The target is an ester cyclase from Actinomycetes, and the sequence shown may be one domain of it. Its binding site spans a helix and the neighbouring β-sheet, with hydrophobic side chains bordered by charged ones and a strand available for backbone pairing.

Target sequence: MGDPGGPKHGIPAALEFYRQLCKDFRAEKEERTHTYYSEDAVTIENAMTGTVPNSFMGLPGNGRRISFRILHVFEFRDGRISRENVWLDGASIVAQLTAPAQAG

Starting design, a 79-residue minibinder: GMVFDYEPDLDPGAVGGDSPLMKKFRKKMKKAKSQKEKAKVVREMEKEYEKNKKKMSEEEQFVNKLLIYVYYDKYIYRQ

Predicted structure:
């Protein structure tokens, strides 16, 4: 049995999360790779490519270019987006940021 | 993942609630009867957002961009 209420964050928390994400990860390419529709939700998968100038997830980036997927589940109620659950592919991000550096 | 609750219906004054622009386009979307009509509303919504975004708070801009992004996937890219 999971946490049915889970951590919930309002619009200010969402804005802060995306502000921090944009500071940590400088997007160069965003590709909408998959979209899945439910009655009252849509799931969107994006492939992101960009650089990590300083740090991301507590790991130094040193300007390294990485690619990872981000998954959004948006729920709707009465024509509004009522909830978002977002996942970043953290294992891939960690693997890329901790891999030995390669010349170009 | 990271969960964000965007339902401000118990706080009618909260930012990200039902702004006049969002109310206008939600009503237009309900009245649109075909995918083609809905796509026209989404394109109009985007144009109005771009025209007015400098007058919006960061939170209003965020909610509007998010809704436009999702509607583009639903009604335009899917076509």
């Amino acid at each position: 049995m999971g946490d049915p209420g889970g951590p919930k964050h309002g619009i200010p928390a969402a804005l802060e999360f995306y502000r921090q994400l944009c500071k940590d990860f400088r997007a160069e390419k965003e590709e909408r790779t998959h979209t899945y529709y439910s009655e009252d939700a849509v799931t969107i998968e994006n492939a992101m490519t960009g650089t990590v100038p300083n740090s991301f997830m507590g790991l130094p980036g040193n300007g390294r270019r990485i690619s990872f997927r981000i998954l959004h589940v948006f729920e709707f109620r009465d024509g509004r987006i009522s909830r978002e659950n977002v996942w970043l592919d953290g294992a891939s991000i960690v693997a890329q940021l901790t891999a030995p550096a390669q010349a170009g | 993942g990271m969960v964000f609750d965007y339902e401000p219906d118990l706080d009618p004054g909260a930012v990200g609630g039902d702004s006049p622009l969002m109310k206008k386009f939600r009503k237009k979307m309900k009245k649109a009867k075909s995918q083609k009509e809905k796509a026209k509303v989404v394109r109009e919504m985007e144009k109005e957002y771009e025209k007015n975004k400098k007058k919006m708070s960061e939170e209003e801009q965020f909610v509007n961009k998010l809704l436009i992004y999702v509607y583009y996937d639903k009604y335009i890219y899917r076509q």

All structures and outcomes described here were predicted by computation, and none was checked in an experiment.

At the start, the binder's N-terminal strand and the following loop paired with target S82, E84 and V86. Its third helix lay across target I11, L15, F74 and I81. Each mutant was made from the current lead and compared with it.

Mutant 1, D73F, left the modelled interaction about as strong as before and was not kept. The aspartate, in the third helix, had formed a salt bridge with target R32 and hydrogen bonds with target T35 and Y37. Phenylalanine lay against target D40 and F76 instead. New salt bridges elsewhere, from binder E46 and K53 to target R32 and E30, may have offset the loss.

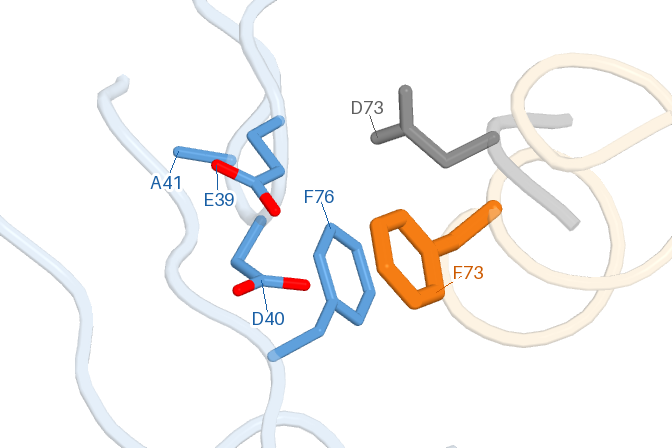
D73F near target E39, D40, A41 and F76, with the old side chain in gray, the new one in orange and target residues in blue. In every panel, a dashed line is a polar contact in that particular model; only those that persist from model to model count as bonds in the text.

Mutant 2 carried M2V, and the modelled interface improved. This strand position retained its backbone hydrogen bonding with target V86, while valine added contact with target F17. A β-branched residue suits a strand, so both shape and packing may have helped. This became the current lead.

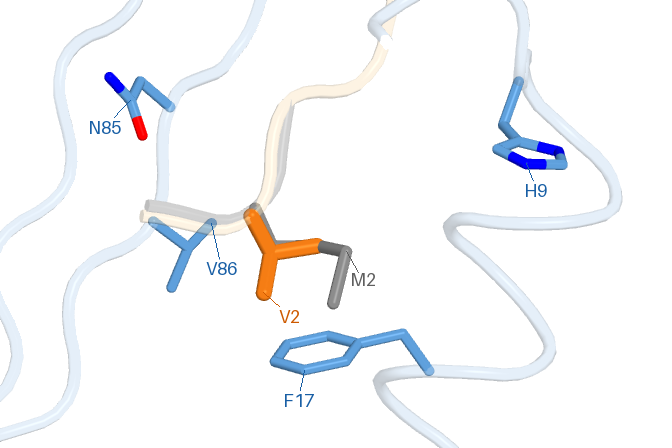
M2V beside target H9, F17, N85 and V86.

Mutant 3 combined E58R, L66M and Y71I, with a negative predicted effect. In the lead's third helix, E58 had a salt bridge with target R19, L66 touched target F74 and I81, and Y71 hydrogen-bonded to the backbone of target G79. The mutant could not be placed reliably on the target, so its contacts offered no explanation and no single change could be blamed. It was dropped.

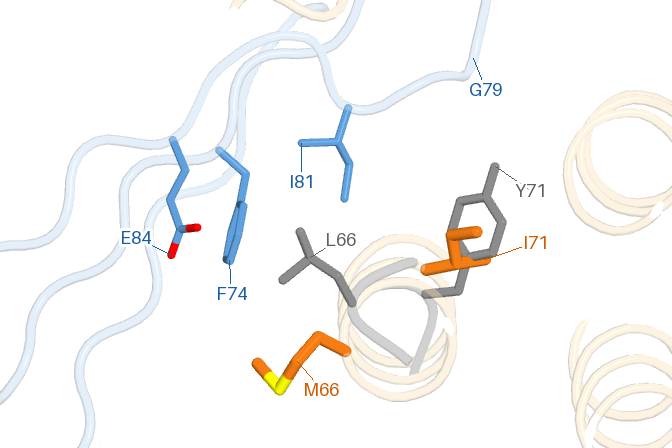
L66M and Y71I laid onto the earlier pose, with target F74, G79, I81 and E84.

With E59A, mutant 4, the modelled interaction got stronger. The glutamate in the third helix had rested against target I11, P12 and L15, a nonpolar setting for a charge. Alanine contacted target R19, and the binder shifted: its E7 swapped a salt bridge with target R77 for one with target R80, which binder M29 also reached. The small, neutral side chain may have let the helices settle together. The change was carried forward.

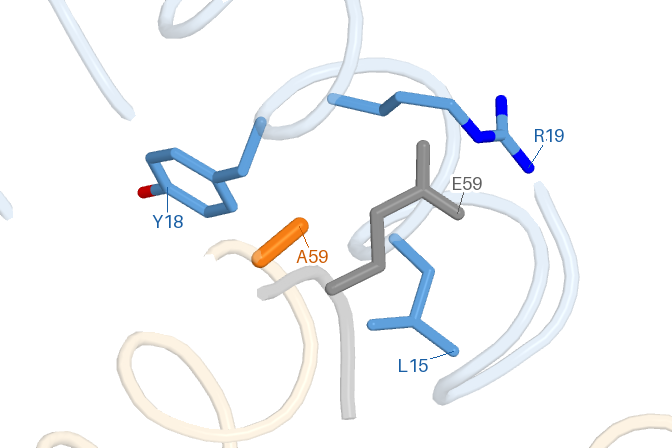
E59A with target L15, Y18 and R19, the old binder laid onto the new pose.

Mutant 5 introduced F4T, and the modelled interface deteriorated sharply. From the binder's strand, phenylalanine had reached target K8, A13, A14, F17, E84 and V86. Threonine preserved the backbone pairing with target E84 but packed against only target G10 and A14, and the pose moved. Pairing alone apparently could not make up for the ring, so F4 stayed.

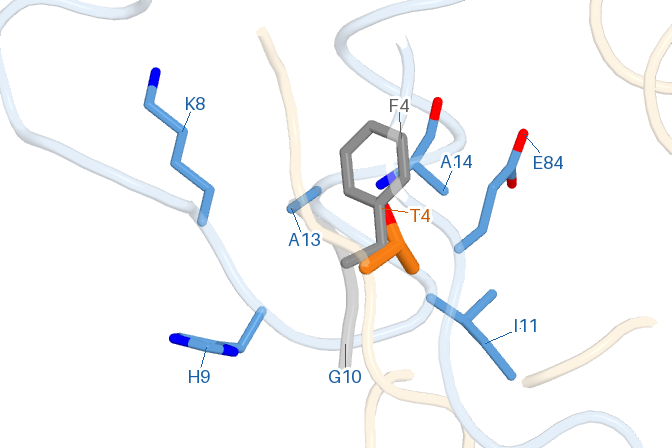
F4T among target K8, G10, A13, A14 and E84.

The predicted effect of mutant 6, K30R, was neutral. Both side chains reached from the first helix to target R80, so the exchange still left one positive charge beside another. The lead was unchanged.

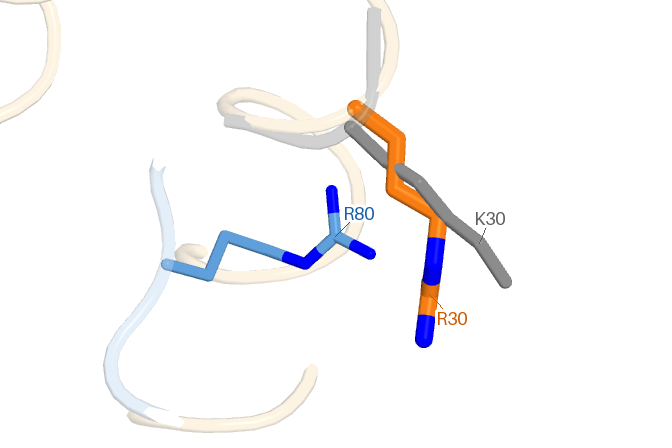
K30R next to target R80.

Mutant 7, Y75I, made the modelled interaction much weaker. The tyrosine, late in the third helix, had lain against target G79 and hydrogen-bonded to its backbone. Isoleucine made no lasting target contact, probably because it lacks both the reach and the hydroxyl. Tyrosine was retained.

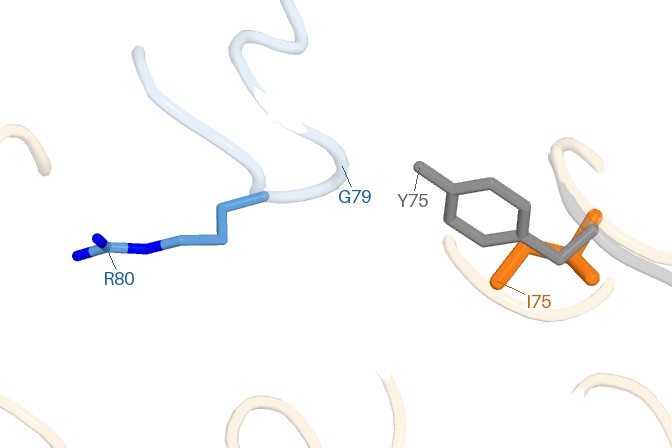
Y75I with target G79 and R80.

For mutant 8, M22L, the predicted effect was positive. Both residues contacted target I11 from the first helix, and binder D9 gained a salt bridge with target R80. The less flexible leucine may fit this hydrophobic spot better, though the contacts did not settle the cause. The mutant became the current lead.

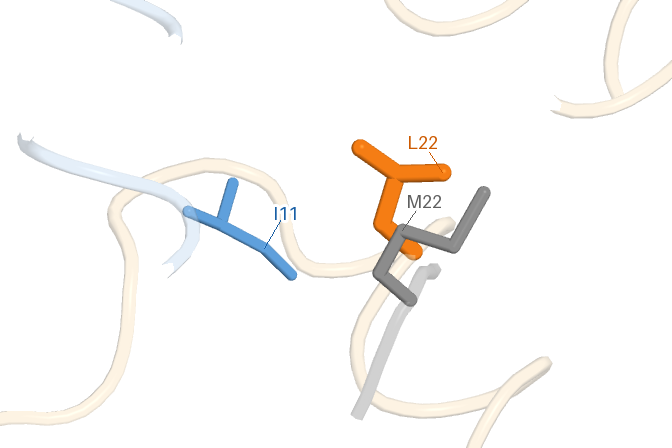
M22L beside target I11.

Mutant 9 carried V63F, which strengthened the modelled interaction. Valine in the third helix had touched target L15 and Y18, and phenylalanine extended this to target A14. The larger side chain plausibly covered the target helix more fully. Elsewhere, binder Y69 gained contacts with target T35 and I44, while binder D9 and D73 lost their salt bridges. The change was kept.

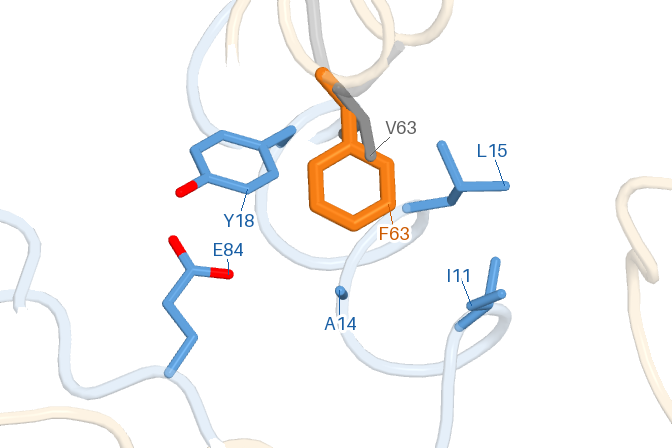
V63F with target I11, A14, L15, Y18 and E84.

In mutant 10, A59E, F63V and Y77K came together, and the predicted effect was strongly negative. Binder position 59 traded contacts with target Y18 and R19 for a glancing one with L15, and binder position 63 traded target A14, L15 and Y18 for I11. Lysine replaced a tyrosine with no stable contact and put positive charge near target R32. Undoing two earlier gains probably mattered, but that could not be separated from possible repulsion. None of the three was kept.

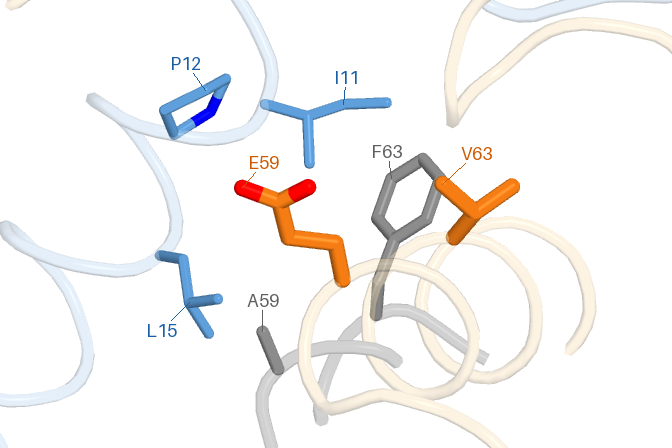
F63V and A59E with target I11, P12 and L15, the old binder laid onto the new pose.

Mutant 11 was L66Q, and the modelled interface deteriorated. Leucine, midway along the third helix, had packed against target H72 and F74. Glutamine hydrogen-bonded to target H72, which seemingly did not repay the lost nonpolar packing. Leucine stayed.

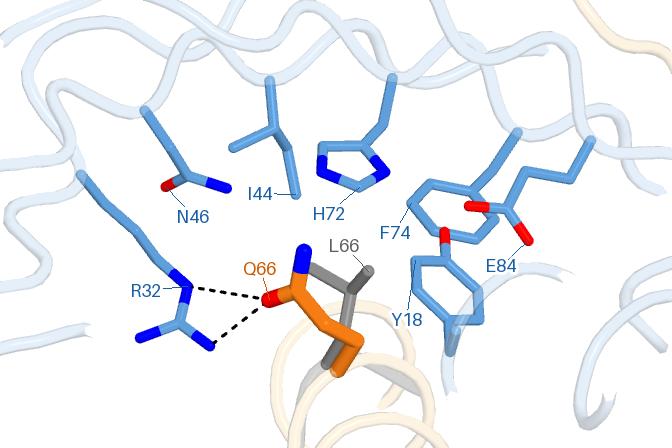
L66Q among target Y18, I44, H72 and F74.

Mutant 12 combined R26D, E48D and Y69D, and the modelled interface improved. In the binder's first helix, R26 had hydrogen-bonded with target R80 and I81 but also held a like charge near that arginine, whereas aspartate formed a salt bridge with it. Binder position 48, in the second helix, had no persistent contact in either form. Binder Y69 had engaged target R32, T35 and I44, while D69 only grazed R32, with which binder D73 regained its salt bridge. Better charge matching is a plausible reason, but no change was tested alone. All three entered the current lead.

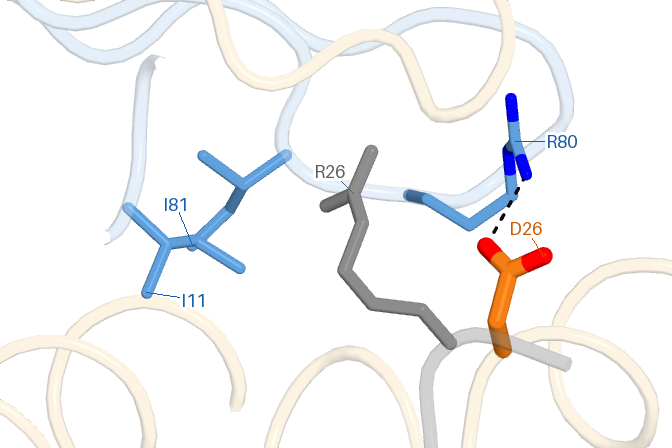
R26D with target I11, R80 and I81.

Mutant 13, K30Y, made no appreciable difference to the modelled interface. Tyrosine removed the positive charge beside target R80, stayed in contact with it and also touched target D78. The extra contact brought no evident benefit, and the change was not adopted.

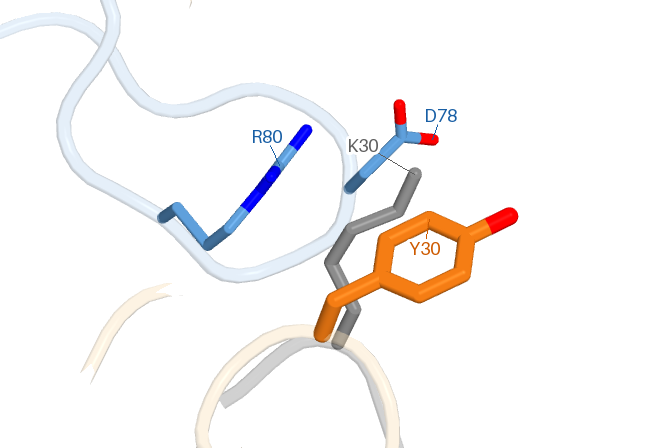
K30Y beside target D78 and R80.

With K74M in mutant 14, the modelled interaction held steady. Methionine gave up the lysine's hydrogen bond to the backbone of target E39, kept its packing on target V42 and F76, and added target D40. The nonpolar stretch of this third-helix side chain may be what counts. The lead kept lysine.

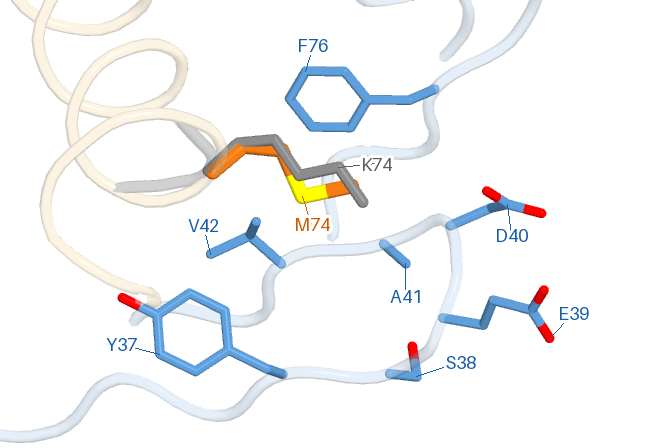
K74M near target E39, D40, V42 and F76.

Mutant 15, E46K, had a neutral predicted effect and was set aside. Neither residue at this second-helix position made sustained contact with the target, which probably explains why a charge reversal was tolerated.

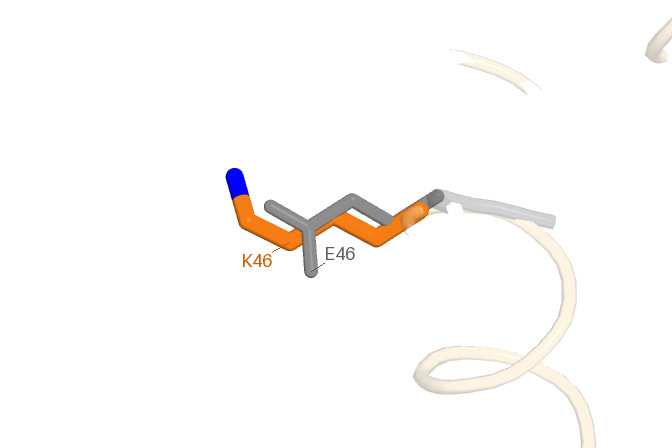
E46K, with no target residue close enough to be drawn.

In mutant 16, K30A, the modelled interface was much the same, and the lead stood. Alanine still touched target R80 and removed the like charge, but binder D26 lost its salt bridge to that arginine. The two effects may have cancelled, or both may have been small.

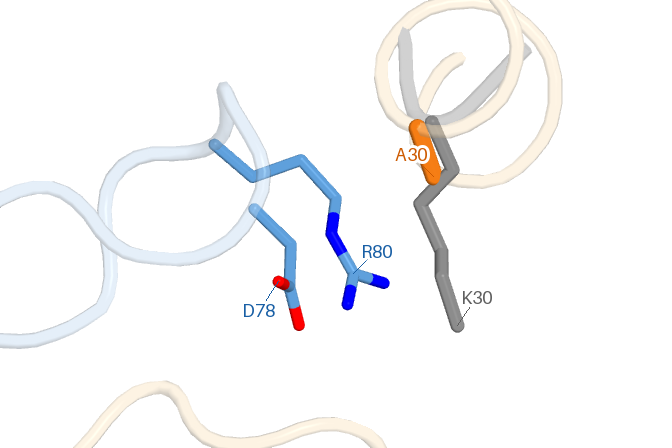
K30A beside target D78 and R80.

Mutant 17, Y77F, left the modelled interaction essentially unaltered. Either ring, at the end of the third helix, only brushed target Y37, suggesting that the hydroxyl contributed little. The change was not carried forward.

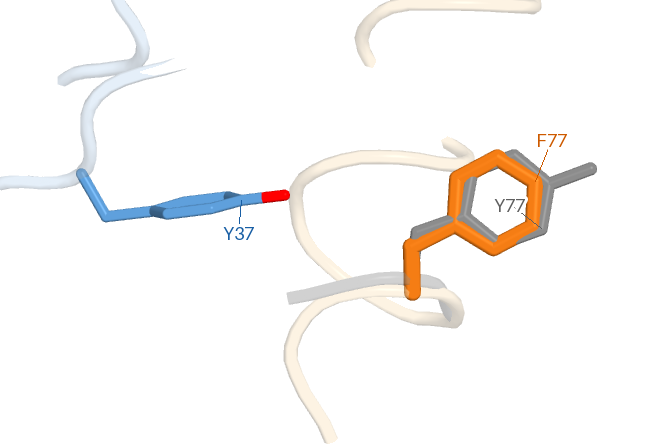
Y77F next to target Y37.

The best design overall was mutant 12, carrying M2V, M22L, R26D, E48D, E59A, V63F and Y69D. Its modelled interface was far better than that of the starting design and was predicted with confidence.

Final sequence: GVVFDYEPDLDPGAVGGDSPLLKKFDKKMKKAKSQKEKAKVVREMEKDYEKNKKKMSEAEQFFNKLLIDVYYDKYIYRQ

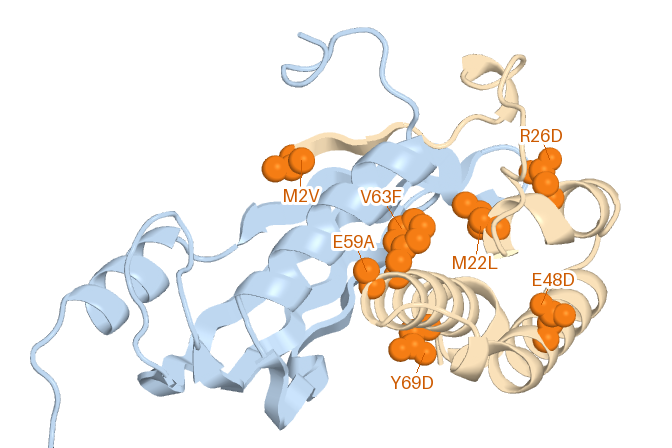
The final complex, with the target in pale blue, the binder in pale orange and side chains that differ from the start as orange spheres.

For this target, the predictions favored a binder strand paired with target S82 to V86, with valine at binder position 2 and a large aromatic residue at 4, both against target F17. Facing the target helix, they favored leucine at binder position 22, a small neutral residue at 59 and phenylalanine at 63. Over the sheet and its loop, they favored leucine at binder position 66, against target H72 and F74, and tyrosine at 75, reaching the backbone of target G79. Aspartates near target R80 and R32 were favored only as part of a combined change, while binder positions 30, 46, 73 and 74 tolerated the replacements tried. The changes to avoid, by these predictions, were removing the ring at binder position 4 or 75, putting a polar residue at 66, and the combinations E58R/L66M/Y71I and A59E/F63V/Y77K.